Nanobody substitutions against an HNH endonuclease motif protein

The target is an HNH endonuclease signature motif containing protein from Gammaproteobacteria.

Target sequence: MSKPRISLKKPRNRAFNQQQGRCYYCGTLMWAKSPKEVISKLKVTKKQAESLMCTGEHLTAHRDGGDDSYENIVAACLYCNQKRHKRKDDLSPVKYKALVKRRLEKGRWRNW

Starting nanobody: QVQLVESGGGLVQVGGSLRLSCVVSGSDIEGNLVGWYRQAPGKRREMVADIFFFNITYYAGSVKGRFTISRDNAKKTSYLQMNNVKPEDTGVYYCRLLEDRFYWGQGTQVTVSS

The predicted pose of the binder on its target:
Amino acid sequence: MSKPRISLKKPRNRAFNQQQGRCYYCGTLMWAKSPKEVISKLKVTKKQAESLMCTGEHLTAHRDGGDDSYENIVAACLYCNQKRHKRKDDLSPVKYKALVKRRLEKGRWRNW
Amino acid sequence: QVQLVESGGGLVQVGGSLRLSCVVSGSDIEGNLVGWYRQAPGKRREMVADIFFFNITYYAGSVKGRFTISRDNAKKTSYLQMNNVKPEDTGVYYCRLLEDRFYWGQGTQVTVSS
Repeated sequence: MSKPRISLKKPRNRAFNQQQGRCYYCGTLMWAKSPKEVISKLKVTKKQAESLMCTGEHLTAHRDGGDDSYENIVAACLYCNQKRHKRKDDLSPVKYKALVKRRLEKGRWRNW
Repeated sequence: QVQLVESGGGLVQVGGSLRLSCVVSGSDIEGNLVGWYRQAPGKRREMVADIFFFNITYYAGSVKGRFTISRDNAKKTSYLQMNNVKPEDTGVYYCRLLEDRFYWGQGTQVTVSS
């Protein structure tokens, strides 16, 4: 049974705070209100910082019975979110996180 | 099955030290957010320390400089070293892991005696 969708802003902001502002997938600092939050700390350009915006990510998709509750939403950077959703396969968040971790260990994530 | 088991709690004198351990089974801890929380009687559970990718750490202001979170990924264990303990550090200490959801241990009691 699906539940009515609610705004993800509140559970995303809670997740952001609980994760110390770091992405669930790659561990990078994210920003919630302004890219300036990360630019000097990460030494990234304004354009690169745009991809580090905090987004909400479902751990269990709605089609698999997941909901918009605080327990099912984690914070992920826009870069990881977009890359995940451009994939043709159906990797779960945990499996996608393992892929991202592998790429990070080899220096093959984000290339910047 | 992901399970977290805390140990190392007990009675400690003000100014003393204590080391807590959290053993995780059913999951790796590298790449996952691992934290320690505590709850004093009549109070809300509060964050004490977190450790994440690349051993990046965070601390509550009340414990900064006195407590150290660390981990041993091979042993799937997180540690909380508590130094110079104060009466306000008394409470039940819980380990937390963010994997495919948040997992909590059962807690270990720390009692600071004056």

All structures and outcomes here are computed predictions, not laboratory measurements.

1. In the starting design, the first parent, CDR2 Tyr58 lies against target Gln20 and Arg22 and hydrogen-bonds to the latter. What does Y58F do? Result: Predicted binding is reduced, so the substitution is dropped. Phenylalanine keeps the packing but lacks the hydroxyl, and the lost hydrogen bond may matter in this background.

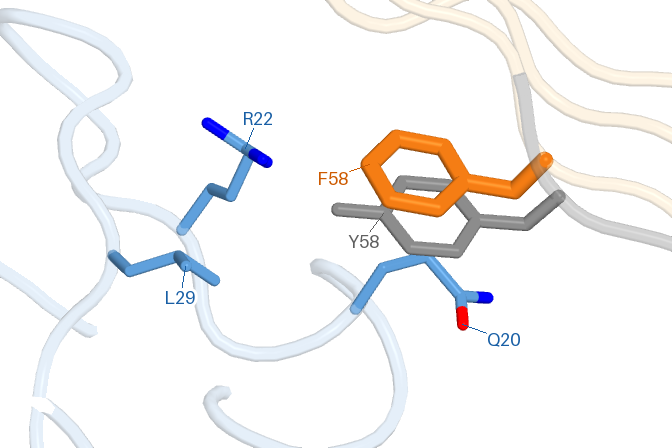
Y58F with target Gln20, Arg22 and Leu29; the old side chain is gray, the new one orange and target residues blue. Each close-up shows one of several predicted models, with close polar atoms joined by dashes; the text follows the consensus of the predictions, so the two can differ.

2. In CDR1, Gly31 makes a backbone hydrogen bond to target Lys97, and Leu33 rests on target Gln19. How does G31Y+L33Q fare? Result: It comes out ahead in the prediction and becomes the parent. Binder Tyr31 meets target Lys101 and Glu105, hydrogen-bonding to the glutamate. Binder Gln33 stays against target Gln19 and bonds to the Gln18 backbone, which leucine's side chain cannot do. This candidate alone cannot apportion the credit.

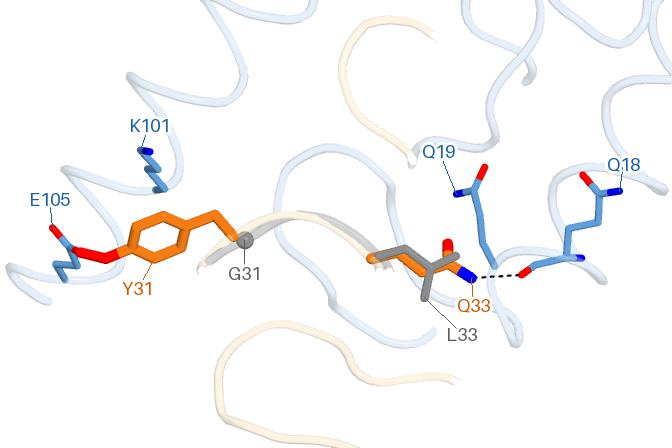
G31Y+L33Q with target Gln18, Gln19, Lys101 and Glu105.

3. CDR3 Leu98 nestles against target Gln19, Tyr24 and Val74. What follows from L98D? Result: The candidate is a far poorer predicted binder and cannot be placed reliably on the target. Burying a charge against this partly hydrophobic patch is probably costly.

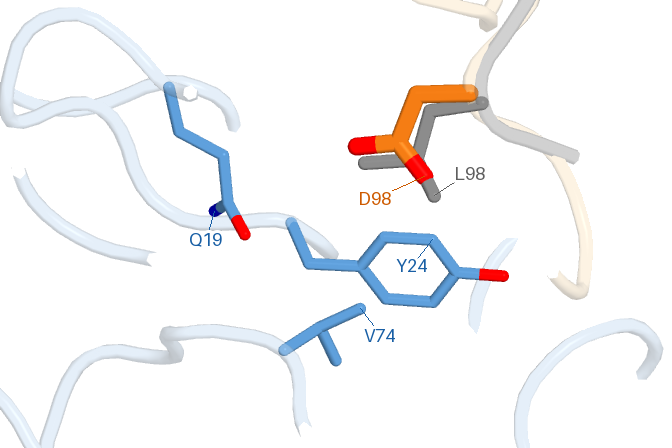
L98D, overlaid on the parent's pose, with target Gln19, Tyr24 and Val74.

4. CDR2 Phe52 contacts target Gln19, Gln20 and Arg22, while binder Tyr58 shares the last two. What is the effect of F52W+Y58F? Result: Predicted binding is greatly reduced. Binder Trp52 leaves the glutamines for target Cys23, Tyr24 and Gly27, keeping Arg22, and position 58 loses its hydrogen bond. The larger ring may fit poorly, though its effect is not isolated.

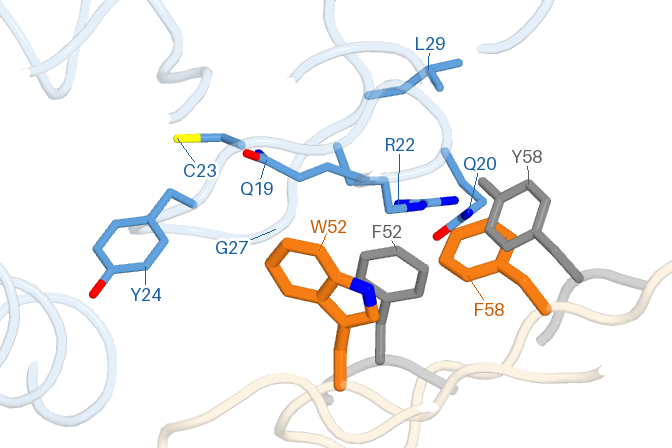
F52W+Y58F with target Gln19, Gln20, Arg22, Cys23, Tyr24, Gly27 and Leu29.

5. Binder Tyr58 engages target Gln20 and Arg22, whereas CDR3 Arg101 only grazes target Leu59. How does Y58H+R101S compare? Result: It falls far behind in the prediction. The histidine retains only target Gln20, and the serine remains marginal. Losing the contact with target Arg22 is a plausible cause.

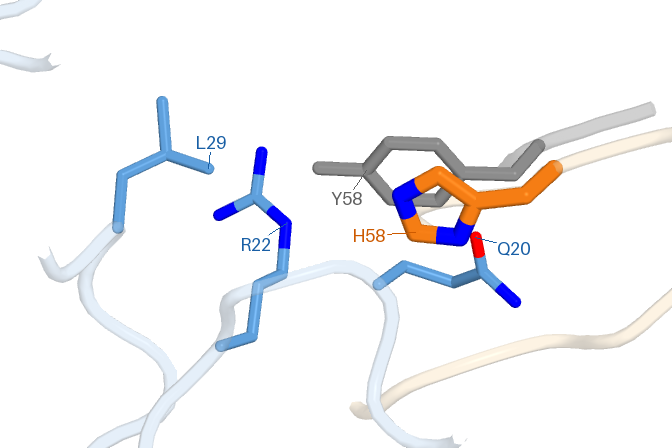
Y58H with target Gln20, Arg22 and Leu29.

6. Binder Gln33 bonds to the target's Gln18 backbone, and CDR2 Asp50 to target Gln20. What happens with Q33T+D50E? Result: Predicted binding drops sharply, leaving no dependable bound model. Shortening one polar side chain and lengthening the other could misalign either hydrogen bond.

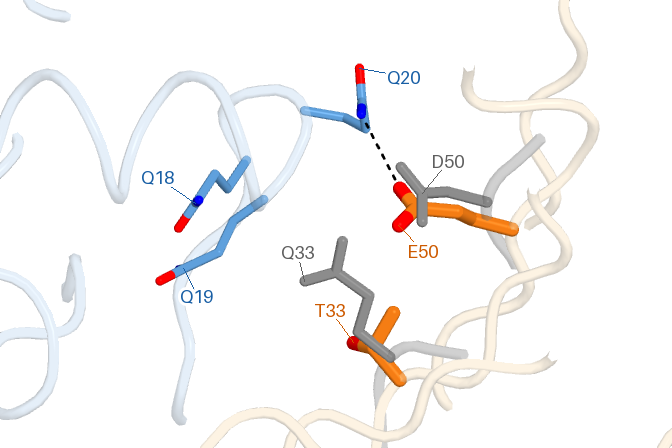
Q33T+D50E with target Gln18, Gln19 and Gln20.

7. Binder Asp50 bonds to target Gln20, and binder Arg101 brushes target Leu59. What does D50K+R101Y do? Result: This is a much poorer predicted binder, with an uncertain placement. A long, positive lysine probably cannot replace the short carboxylate, but the tyrosine may contribute too.

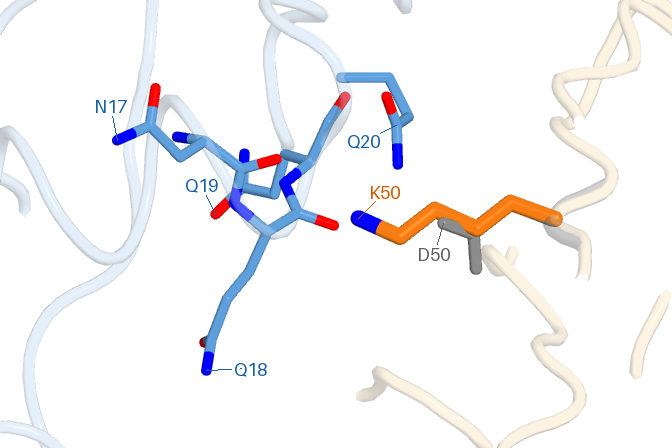
D50K, overlaid on the parent's pose, with target Asn17, Gln18, Gln19 and Gln20.

8. Binder Tyr31 touches target Lys101 and Glu105, and binder Phe52 covers target Gln19, Gln20 and Arg22. Where does Y31G+F52W land? Result: It lands far behind in the prediction. Glycine makes little contact, tryptophan shifts to target Tyr24 and Gly27, and binder Asp50 loses its bond to target Gln20. As in candidate 4, extra bulk at position 52 may disturb the fit.

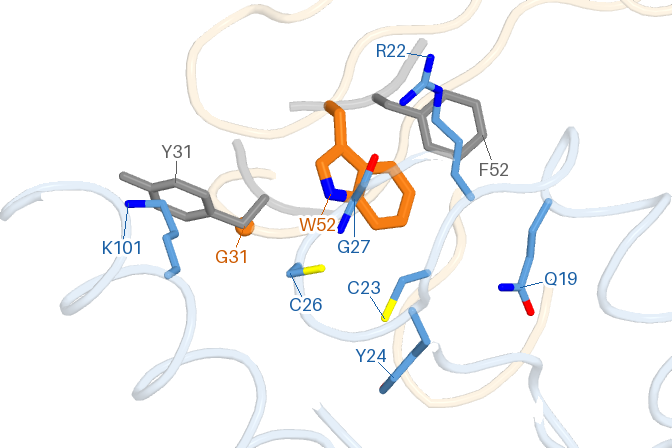
Y31G+F52W with target Gln19, Arg22, Cys23, Tyr24, Cys26, Gly27 and Lys101.

9. CDR3 Arg96 only skims target Gln18 in the parent. Does R96Q matter? Result: Predicted binding is reduced. The shorter, neutral glutamine makes no consistent target contact. Arginine's reach may help, although so faint a contact explains little.

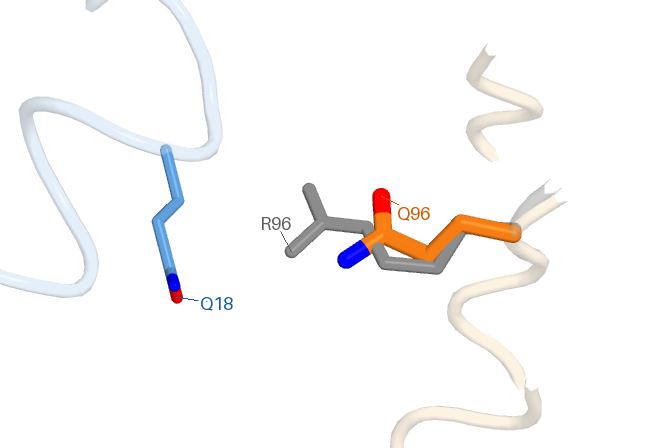
R96Q with target Gln18.

10. CDR1 Asn32 hydrogen-bonds to target Lys97, and CDR2 Phe53 rests on target Cys26, Gly27 and Leu104. How does N32W+F53I perform? Result: It is a poorer predicted binder. Tryptophan trades the bond for packing against target Tyr24, Val94 and Lys97, isoleucine hardly reaches the target, and binder Tyr31 loses target Glu105. The new packing apparently fails to offset the losses.

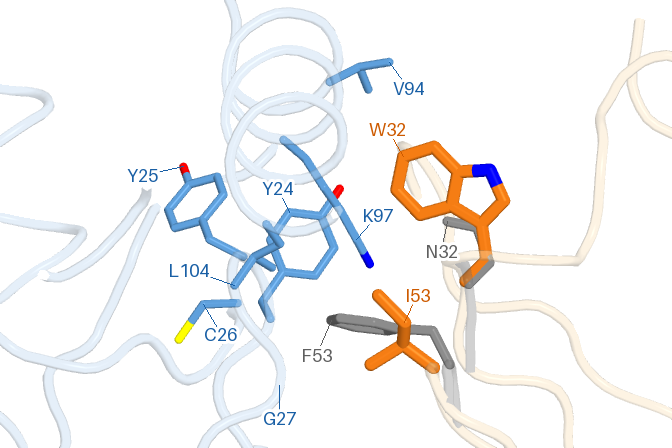
N32W+F53I with target Tyr24, Tyr25, Cys26, Gly27, Val94, Lys97 and Leu104.

11. Binder Phe52 lies on target Gln19, Gln20 and Arg22, and the backbone of CDR3 Glu99 bonds to target Tyr24. What comes of F52T+E99A? Result: Predicted binding is greatly reduced. Alanine preserves the backbone bond, but threonine merely grazes target Arg22, and binder Leu98 loses target Val74. Removing the aromatic ring seems the likelier cause.

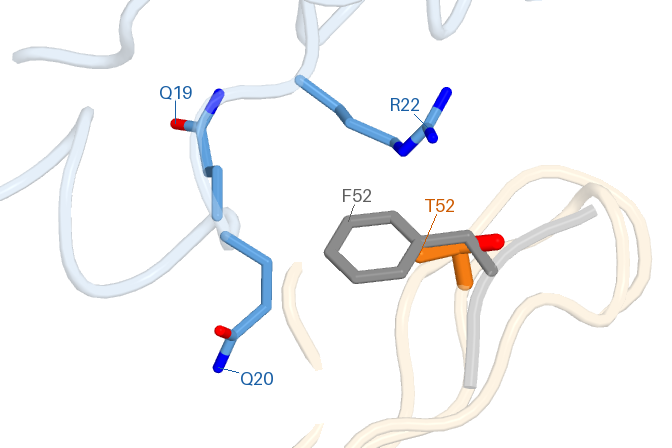
F52T with target Gln19, Gln20 and Arg22.

12. Binder Tyr31 and Tyr58 hydrogen-bond to target Glu105 and Arg22, respectively. What does Y31G+Y58F do? Result: Predicted binding is about unchanged, and the parent stays. Phenylalanine contacts only target Gln20, but glycine regains its bond to target Lys97 and binder Glu30 forms a salt bridge with target Lys101, perhaps compensating. This candidate differs from candidate 1 only by L33Q, which points to Gln33 as a source of the earlier gain.

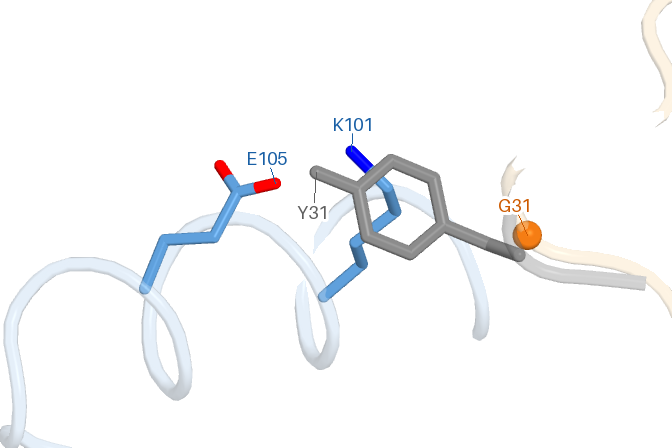
Y31G with target Lys101 and Glu105.

13. CDR1 Glu30 sits near target Glu105, another negative charge. How does E30S fare? Result: The prediction is essentially level, and the substitution is not kept. Serine has no lasting contact, and binder Phe53 loses target Cys26 and Gly27. Any relief from repulsion seems small or offset.

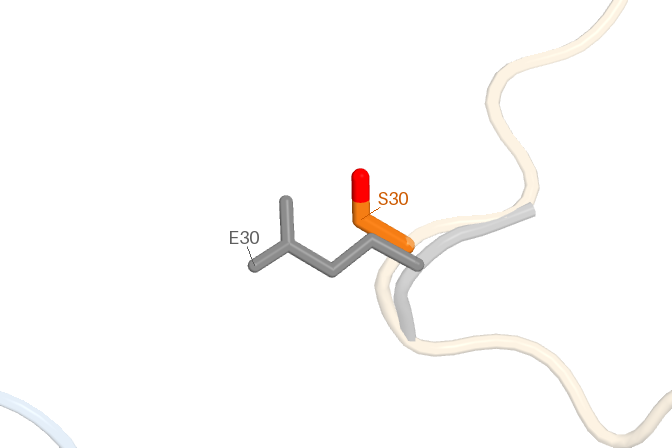
E30S, with no target residue near enough to draw.

14. Binder Asp50 bonds to target Gln20, while CDR3 Asp100 lightly touches target Tyr24, Leu59 and Val94. What follows from D50N+D100Y? Result: The candidate comes out far behind in the prediction, without a trustworthy binding geometry. Every candidate replacing Asp50 fares this way, suggesting that its carboxylate matters, but each carries a second substitution.

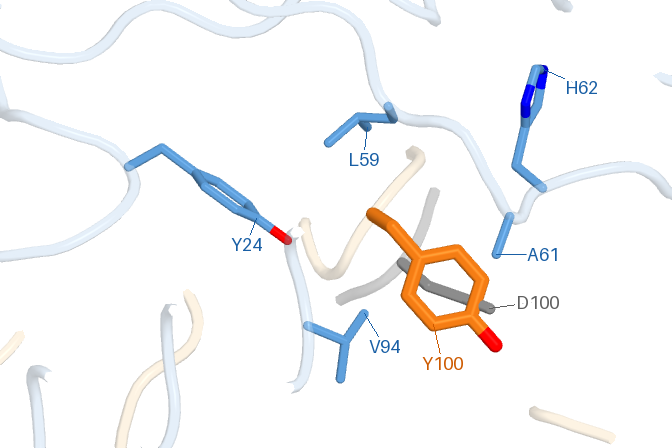
D100Y with target Tyr24, Leu59, Ala61, His62 and Val94.

15. CDR2 Ile56 leans on target Arg22, and binder Glu99 bonds through its backbone to target Tyr24. What is the effect of I56W+E99V? Result: Predicted binding holds about steady, so the parent remains. Tryptophan keeps target Arg22 and adds Gly27, while valine retains the backbone bond. Both positions probably tolerate change because these contacts need no particular side chain.

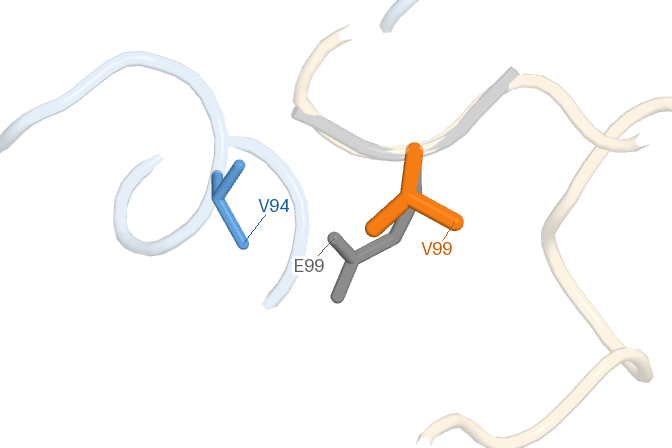
E99V with target Val94.

16. Binder Tyr58 covers target Gln20 and Arg22, and binder Asp100 skirts target Tyr24, Leu59 and Val94. How does Y58D+D100F compare? Result: It is a far poorer predicted binder. Phenylalanine reaches target Leu59 and His62, but the new aspartate scarcely meets target Gln20, and binder Leu98 loses target Val74. Losing the ring at position 58 may outweigh the added packing.

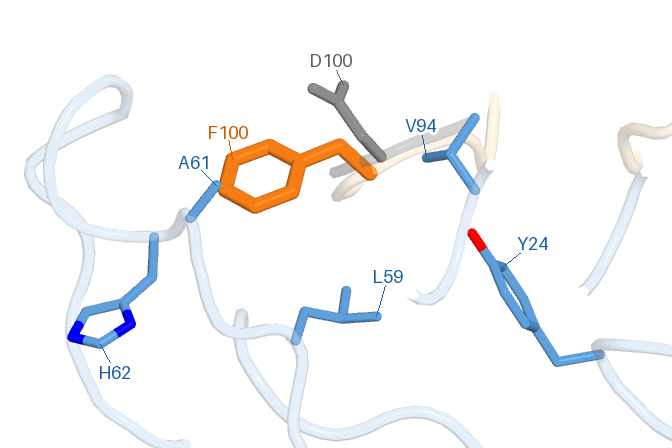
D100F with target Tyr24, Leu59, Ala61, His62 and Val94.

17. Binder Gln33 rests on target Gln19 and bonds to the Gln18 backbone. What does Q33T do alone? Result: Predicted binding is greatly reduced, and no reliable complex emerges. Short, branched threonine probably supplies neither glutamine's hydrogen bond nor the packing that leucine also offers. This substitution could by itself account for candidate 6.

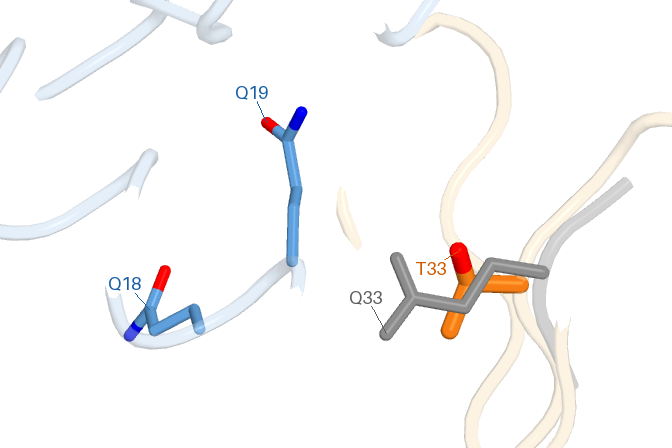
Q33T with target Gln18 and Gln19.

18. CDR3 Phe102 makes glancing contact with target Gln18. What happens with F102Y? Result: Predicted binding is improved, and the candidate becomes the parent. Tyrosine only brushes target Gln18, Gln19 and Glu71, but binder framework Tyr37 gains a hydrogen bond to target Gln18. The added hydroxyl may suit this polar patch, with a partly indirect benefit.

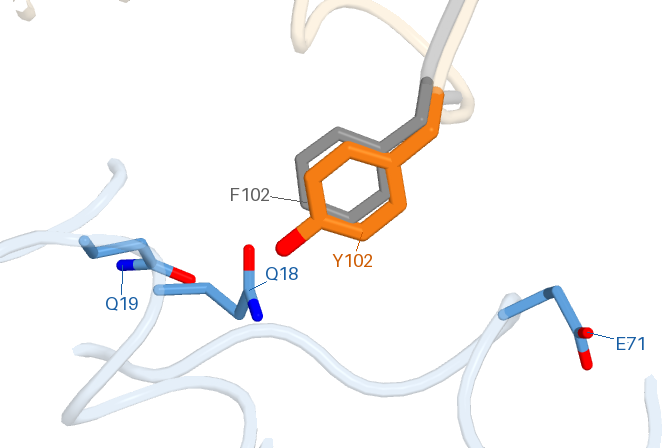
F102Y with target Gln18, Gln19 and Glu71.

The best design carries G31Y+L33Q+F102Y. It is a far better predicted binder than the start, with moderate confidence in its modelled interface.

Final nanobody: QVQLVESGGGLVQVGGSLRLSCVVSGSDIEYNQVGWYRQAPGKRREMVADIFFFNITYYAGSVKGRFTISRDNAKKTSYLQMNNVKPEDTGVYYCRLLEDRYYWGQGTQVTVSS

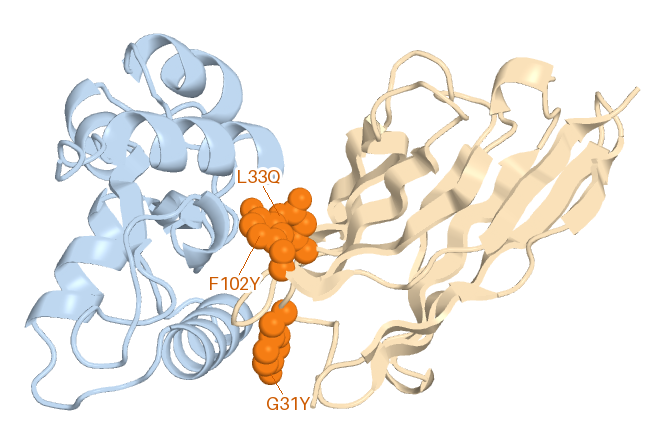
The final complex, with the target pale blue, the binder pale orange and the G31Y+L33Q+F102Y side chains as orange spheres.

The predictions favor polar partners for target Gln18, Gln19 and Gln20: binder Gln33, Arg96 and probably Asp50, with Tyr37 and Tyr102 nearby. They also favor hydrophobic binder Leu98 against target Tyr24 and Val74, and the aromatic rings of binder Phe52 and Tyr58 against target Gln20 and Arg22. Binder Tyr31, Asn32 and Phe53 meet the target helix around Lys97 and Lys101, though Tyr31 appears dispensable. Binder positions 30, 56 and 99 tolerate some variation.

The predictions disfavor aspartate at binder position 98, threonine at 33 and glutamine at 96. On the less certain evidence of paired substitutions, they also argue against replacing Asp50, enlarging or shrinking Phe52, and putting histidine or aspartate at 58.